Mutations in an antibody Fv directed at a bacterial DUF6922 domain-containing protein

The target is a bacterial DUF6922 domain-containing protein: MKSKIPENIAPCFWSYNIEDIDLKKDKEMVITRILNYGSPERIKWLYSVYAEDDVKDVVLNPGRGKWFKKVLNFWETMLKIEIPKSKKEKAIFRLDPF

The starting Fv, with each chain numbered sequentially: VH: EVQLVESGGGLVQPGGSLRLSCAASEFTFSEIDMSWVRQAPGKGLEWVSVIFTNGSTHYADSVKGRFTISRDNSKNTLYLQMNSLRAEDTGVYYCARQRKFIFIYWGQGTLVTVSS VL: DIQMTQSPSSLSASVGDRVTITCQASQDIGPRVNWYQQKPGKAPKLLIFDVDELVTGVPSRFSASGSGTDFTFTISSLQPEDIATYYCHQFDFPIWTFGQGTRLEIK

Backbone model:
């Protein structure tokens, strides 16, 4: 790709080489990062790349330990979806993981 | 338990250089993002620089072009190379381990004094 | 850059008092606020992350809340060991900004 990630978006992928990110293959990671570390401008970019259904699918199946609690609650409300409680609890970041 | 020990602080003249070290123990250093945070005497905290596990770095505007953060994973050591030092760089420099940009563990700091 | 403005800059209170410190961001930062305690001569210590999540082992008299631009840190019943400077901290990667600090003293 597709390393057409804008300069103001690229910092959200601090642990990746930008040129290695494939917006189609890495959709789950990209959506997760932007929703957790986003700003209004970054969210606008995200919706220019992905459909709302793609975003909803990611939030409904949130990665283990990948989400700040308040962020996940916010997007659950804004997207008008309901995440099963056990999935939601597993997805929330903890400072002392295990 | 996690330990972070800074060293290399001291007195230096304006325009001089200094290299700080932070020895880390009790965790897999290569898998952890690290930052430097400083505090001028009697003042608040100021983030200085971060280095991520993939090697990418970022700096506060006040130090860009003068400071270089680096790490040596074989020695579990974080470094801060400070060049073209100014009086306003005076302060205690802390290394800090972070997870998701939360500074969880801090060293005790090393004092840098930039004075004629 | 995002500015974090703490109020008050210093505060004197009696043991047992309820203490409130506020932090205001120059723009909406969402729920990405942490609170640190720094005792004299010591390194900062994380107390609260993600707006209102207490770090394990932090006494329950500490709490925080807020959203958008306005955030509040509270000590419900001040203890002598709570004498310290308190900092709010936000991150909007790649920029991390601390408030200027609130020095808390006992009357």
């Amino acid at each position: 790709m597709k390393s057409k990630i804008p300069e103001n978006i690229a910092p959200c992928f601090w642990s990746y080489n930008i040129e290695d990110i494939d917006l189609k293959k890495d959709k789950e990671m990209v959506i997760t990062r932007i929703l957790n570390y986003g700003s209004p401008e970054r969210i606008k970019w995200l919706y220019s790349v992905y459909a709302e259904d793609d975003v909803k699918d990611v939030v409904l199946n949130p990665g283990r330990g990948k989400w700040f609690k308040k962020v996940l609650n916010f997007w659950e409300t804004m997207l008008k979806i309901e995440i099963p409680k056990s999935k939601k609890e597993k997805a929330i970041f903890r400072l002392d993981p295990f | 338990e996690v330990q972070l020990v800074e060293s290399g602080g001291g007195l230096v003249q304006p325009g001089g250089s200094l290299r700080l070290s932070c020895a880390a123990s009790e965790f897999t250093f290569s898998e952890i993002d690290m930052s430097w945070v400083r505090q001028a005497p009697g003042k608040g905290l100021e983030w200085v620089s971060v280095i991520f596990t993939n090697g990418s770095t970022h700096y506060a505007d006040s130090v860009k072009g003068r400071f270089t953060i680096s790490r040596d994973n074989s020695k579990n050591t974080l470094y801060l190379q400070m060049n073209s030092l100014r009086a306003e760089d005076t302060g205690v420099y802390y290394c800090a381990r972070q997870r998701k940009f939360i500074f969880i563990y801090w060293g005790q700091g090393t004092l840098v004094t930039v004075s004629s | 850059d995002i500015q974090m403005t703490q109020s008050p800059s210093s505060l004197s209170a009696s043991v047992g008092d309820r203490v409130t410190i506020t932090c205001q961001a120059s723009q909406d930062i969402g729920p990405r606020v942490n609170w640190y305690q720094q005792k004299p001569g010591k390194a900062p210590k994380l107390l609260i992350f993600d707006v209102d999540e207490l770090v394990t082992g932090v006494p329950s008299r500490f709490s925080a809340s807020g959203s958008g631009t306005d955030f509040t840190f509270t000590i419900s019943s001040l203890q002598p060991e709570d004498i310290a400077t308190y900092y709010c901290h936000q991150f909007d990667f790649p920029i991390w900004t601390f408030g200027q600090g609130t020095r808390l003293e006992i009357k």

All structures and binding effects described here are computed predictions, not measurements.

1. With heavy R99E and light D92H, the binder is predicted to hold the target about as firmly as the starting design does. Heavy Glu99 still lies against target Phe93 but lacks the arginine's contact with Pro97, and light His92 gives up the aspartate's salt bridge to target Arg42. A new hydrogen bond from light Arg32 to the backbone of target Asn36 may compensate. Neither mutation is kept.

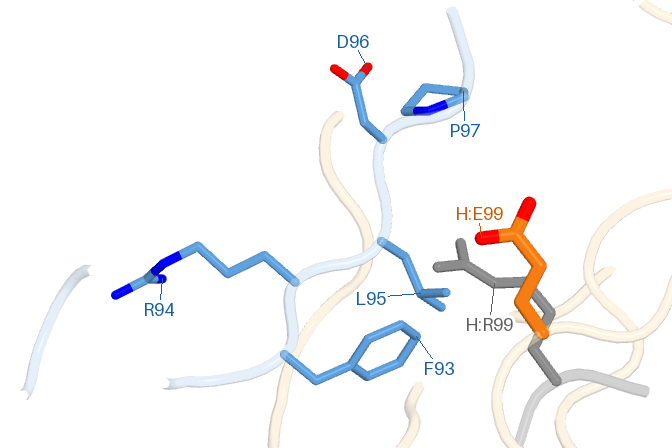
Heavy R99E beside target Phe93 to Pro97, with the old side chain in gray, the new one in orange and target residues in blue. In every panel, a dashed line is a polar contact in that particular model; only those that persist from model to model count as bonds in the text.

2. Following heavy D33L and light F49L, predicted binding is essentially unaltered. Heavy Leu33 makes a contact with target Trp14 that the aspartate lacks, while light Leu49 meets target Leu95 as the phenylalanine does. Heavy Asn54 also engages target Phe13 and Trp14, but the salt bridge between light Glu53 and target Lys69 disappears. Gains and losses may cancel, and the starting design stands.

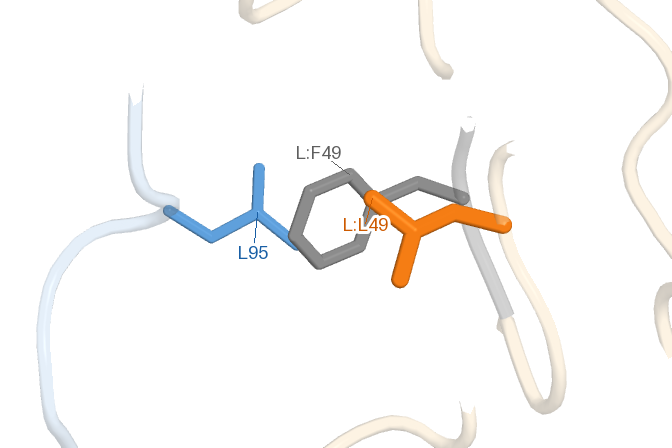
Light F49L with target Leu95.

3. After light D92H alone, the binder is expected to roughly match the starting design in affinity. The histidine hydrogen-bonds to target Arg42 in place of the salt bridge, which suggests that a negative charge is not essential here. The mutation is not carried forward.

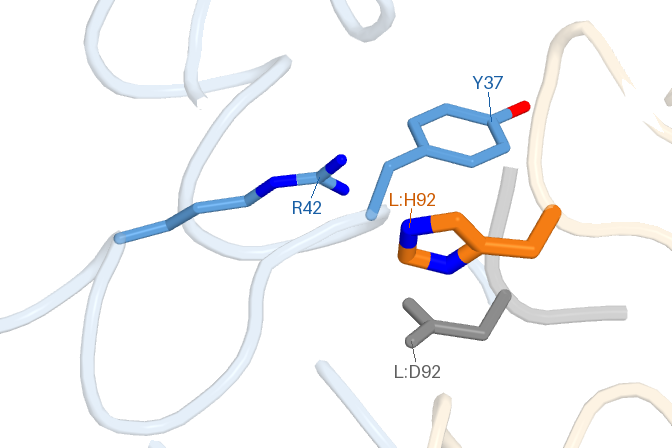
Light D92H with target Tyr37 and Arg42.

4. With heavy F101L, the binder is predicted to grip the target more firmly. Like the phenylalanine, this CDR-H3 leucine rests against target Trp14 and Tyr37. The gains lie elsewhere: the heavy Lys100 backbone hydrogen-bonds to target Tyr37, heavy Ile102 reaches target Phe68, and light Glu53 packs against target Lys69. A smaller hydrophobic side chain may let the loop settle more closely onto this aromatic surface. The mutant becomes the best design so far.

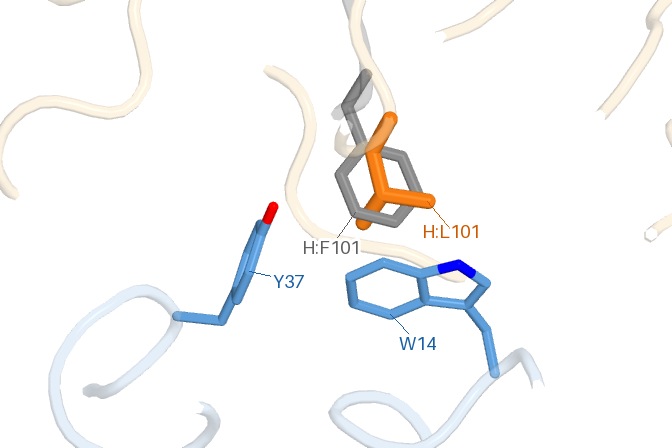
Heavy F101L with target Trp14 and Tyr37.

5. Following heavy R99E and light I29V, computed binding is enhanced. Heavy residue 99 touches target Phe93 both before and after the charge reversal, and light Val29 in CDR-L1 grazes target Gly38, whereas the isoleucine has no stable contact. Heavy Lys100 shifts its hydrogen bond from the backbone of target Lys66 to that of Gly65, and light Arg32 gains one to the backbone of target Asn36. Neither mutation is tested alone, so the benefit belongs to the pair, and both join heavy F101L in the best design so far.

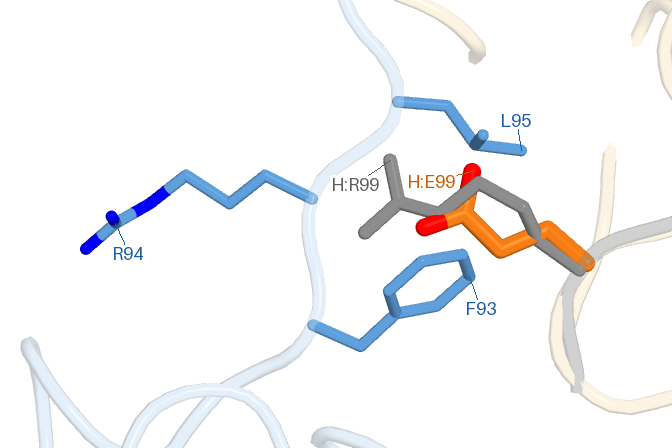
Heavy R99E with target Phe93, Arg94 and Leu95.

6. After light R32V, the binder shows a large predicted loss in affinity relative to the best design so far. The CDR-L1 arginine lies along target Tyr37 and hydrogen-bonds to the backbone at Asn36 and Gly38. Valine touches target Tyr37 and Phe68, but its side chain cannot donate hydrogen bonds. The arginine's interactions apparently outweigh any repulsion from nearby target Arg42, and it is retained.

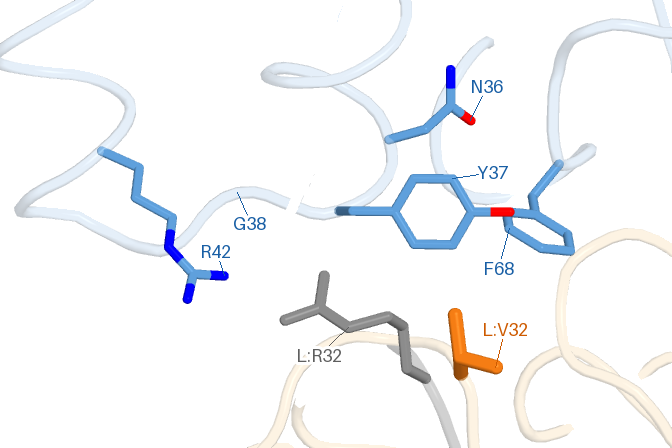
Light R32V with target Asn36, Tyr37, Gly38, Arg42 and Phe68.

7. With heavy F52W, the modelled binder holds the target far less firmly. Either ring at this CDR-H2 position contacts target Trp14, but with tryptophan, heavy Ile102 leaves target Phe68, light Pro31 leaves target Lys70, and light Arg32 loses its bond to target Gly38. Such scattered losses suggest that the larger ring shifts the whole Fv on the target. The mutation is discarded.

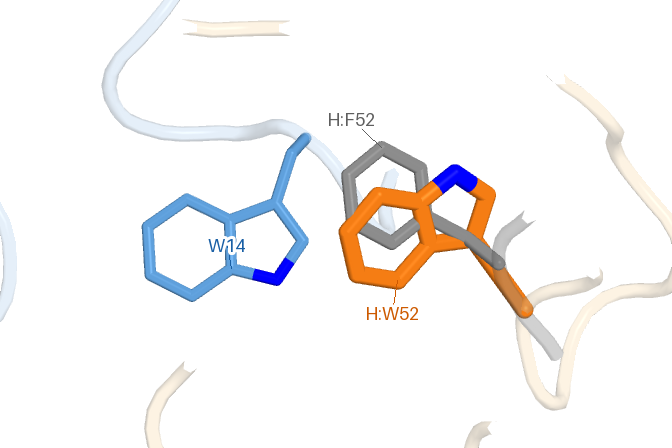
Heavy F52W with target Trp14.

8. Following light D28E, predicted binding is reduced. Neither acidic residue at this CDR-L1 position makes a lasting contact with the target. A hydrogen bond from heavy Asn54 to the backbone of target Ser15 is lost, but the contacts do not explain how the mutation would cause this. Light Asp28 stays.

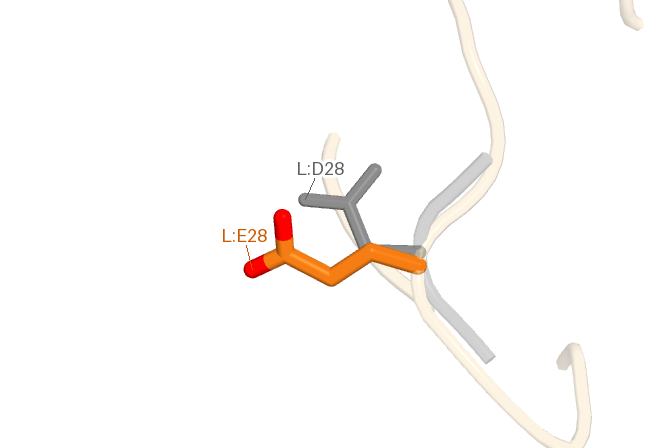
Light D28E, with the old binder laid onto the new pose and no target residue near enough to draw.

9. After heavy L101Y and light F49I, affinity is expected to fall far below that of the best design so far. Beforehand, heavy Leu101 contacts target Trp14 and Tyr37, and the light framework residue Phe49 contacts target Phe93 and Leu95. The mutant cannot be placed reliably on the target, so its contacts offer no explanation and neither mutation can be singled out. Both are dropped.

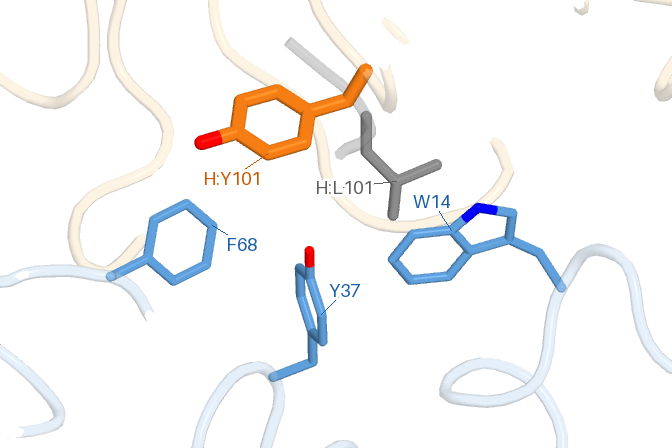
Heavy L101Y with target Trp14, Tyr37 and Phe68.

10. With heavy K100G and light D92A, the predicted hold on the target is much weaker. Heavy Lys100 lays its long side chain against target Lys66, Phe68 and Phe93 and bonds to the Gly65 backbone, whereas glycine only brushes target Tyr37 and Phe93. Light Ala92 can form neither the aspartate's salt bridge nor the histidine's hydrogen bond with target Arg42. Either truncation could be responsible, and neither is kept.

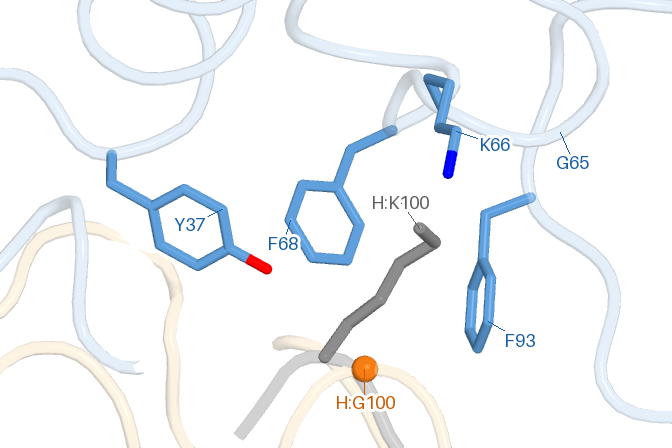
Heavy K100G with target Tyr37, Gly65, Lys66, Phe68 and Phe93.

11. Following light D52E and light V55I, computed binding is about the same. Both CDR-L2 mutations preserve the existing chemistry: light Glu52 still forms a salt bridge with target Lys70, and light Ile55 still meets target Leu95. The salt bridge from light Glu53 to target Lys69 is lost without evident cost, as in mutant 2, so it may contribute little. The best design so far is unchanged.

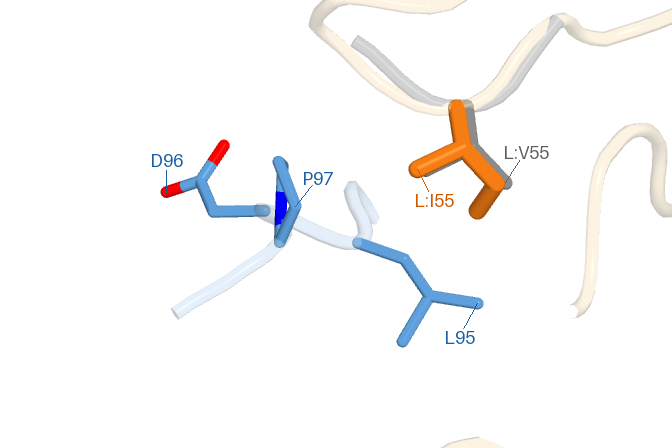
Light V55I with target Leu95, Asp96 and Pro97.

12. After light T56W, predicted affinity is on a par with the best design so far. The CDR-L2 threonine hydrogen-bonds to the backbone of target Leu95 and touches Pro97. Tryptophan gives up that bonding and covers target Pro97 and Phe98, while heavy Tyr105 loses its own contact with target Phe98. The exchange appears even, and the mutation is not adopted.

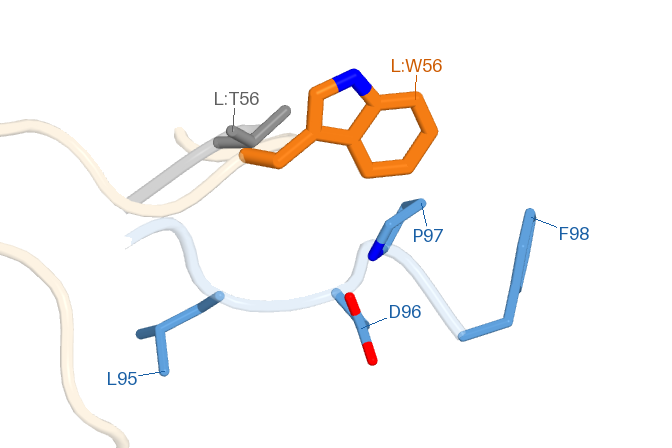
Light T56W with target Leu95 to Phe98.

13. With light R32G, the binder is predicted to hold the target less firmly. Glycine makes no persistent contact, forfeiting the arginine's interactions with target Asn36, Tyr37 and Gly38, and neighbouring light Pro31 moves from target Lys70 and Val71 to Tyr37. The penalty is milder than with valine, but both results point to a need for a long hydrogen-bond donor. Light Arg32 again stays.

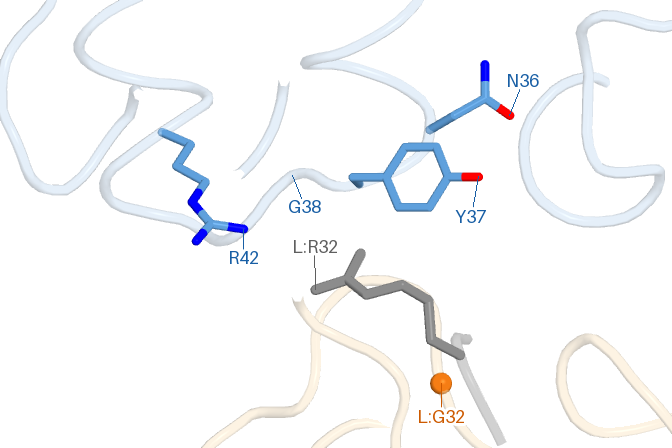
Light R32G with target Asn36, Tyr37, Gly38 and Arg42.

14. Following light P31F, modelled binding is enhanced. The CDR-L1 phenylalanine keeps the proline's contacts with target Lys70 and Val71 and extends along that helix to Phe74. Burying more of this nonpolar surface plausibly outweighs the hydrogen bonds that are lost, from light Arg32 to target Asn36 and from light Asp50 to target Lys69 and Lys70. This mutant becomes the best design so far.

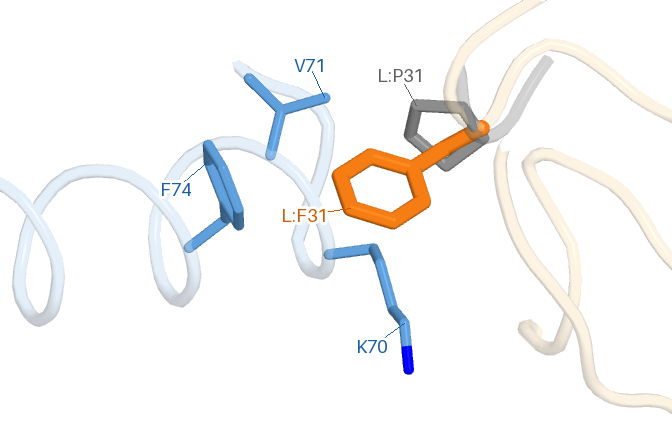
Light P31F with target Lys70, Val71 and Phe74.

15. After light F93D, the binder is expected to lose affinity relative to the best design so far. The CDR-L3 phenylalanine sits against target Pro11 and Trp14, while aspartate finds no stable partner. A short, charged side chain seems poorly suited to these nonpolar rings, and the mutation is rejected.

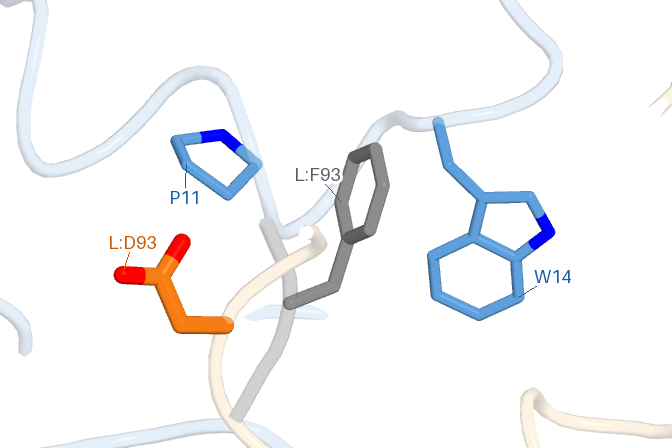
Light F93D with target Pro11 and Trp14.

16. With light F31I, the computed hold on the target is far weaker. Isoleucine only skims target Lys70 and Val71 and does not reach Phe74. Hydrophobicity alone therefore seems insufficient, and the length and flat face of the aromatic ring probably matter. Light Phe31 is retained.

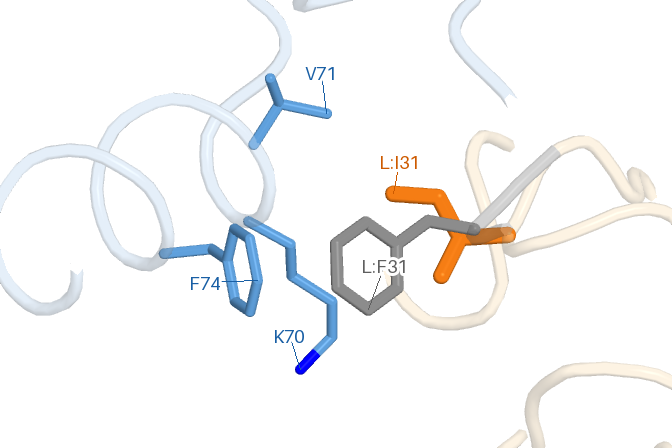
Light F31I with target Lys70, Val71 and Phe74.

17. Following light P94L, predicted binding is reduced. The leucine keeps the proline's contact with target Pro11 and adds Trp14, but adjacent light Phe93 loses both. Leucine may crowd out its neighbour, or CDR-L3 may need the rigidity of proline to position that ring. Light Asp50 regains its bonds to the backbone of target Lys69 and Lys70, apparently without making up the difference. The mutation is not kept.

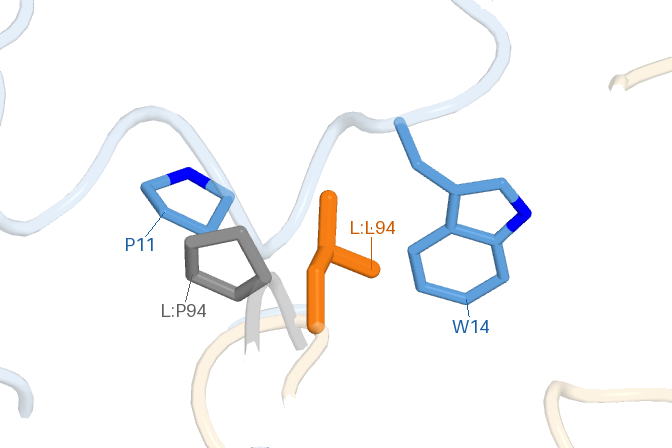
Light P94L with target Pro11 and Trp14.

The best design overall is mutant 14, which carries heavy R99E and F101L with light I29V and P31F. It has a confidently modelled interface and is predicted to bind far better than the starting design.

Its sequence is: VH: EVQLVESGGGLVQPGGSLRLSCAASEFTFSEIDMSWVRQAPGKGLEWVSVIFTNGSTHYADSVKGRFTISRDNSKNTLYLQMNSLRAEDTGVYYCARQEKLIFIYWGQGTLVTVSS VL: DIQMTQSPSSLSASVGDRVTITCQASQDVGFRVNWYQQKPGKAPKLLIFDVDELVTGVPSRFSASGSGTDFTFTISSLQPEDIATYYCHQFDFPIWTFGQGTRLEIK

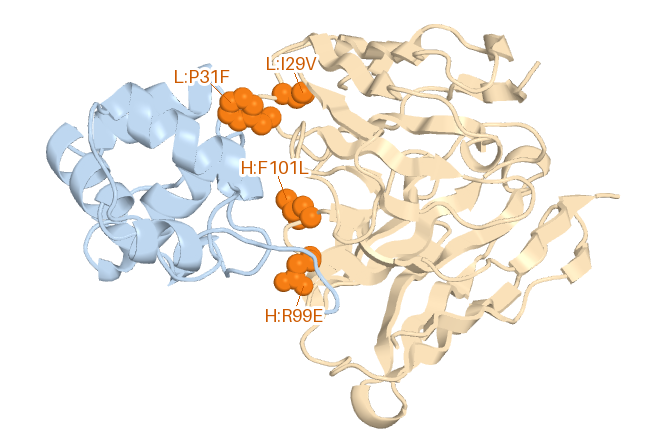
The whole final complex, with the target in pale blue, the binder in pale orange and side chains that differ from the start as orange spheres.

Against this target, the predictions favor nonpolar side chains of closely matched size. Around target Trp14 and Tyr37, they prefer leucine to phenylalanine at heavy 101, and beside Trp14, phenylalanine to tryptophan at heavy 52. Target Pro11 and Trp14 are well served by light Phe93 next to light Pro94. The target helix bearing Lys70, Val71 and Phe74 rewards greater reach, with phenylalanine preferred to proline or isoleucine at light 31.

The predictions also favor long hydrogen-bond donors that reach the backbone of the target's loops: light Arg32 at target Gly38 and probably heavy Lys100 at target Gly65, although the lysine is replaced only alongside another mutation. Heavy Glu99 and light Val29 are favored as a pair. Light 92 accepts aspartate or histidine opposite target Arg42, and the changes tried at light 52, 55 and 56 make little predicted difference. The changes to avoid are shortening light Arg32, enlarging heavy Phe52, lengthening light Asp28 to glutamate, placing aspartate at light 93 or leucine at light 94, and removing the aromatic ring at light 31.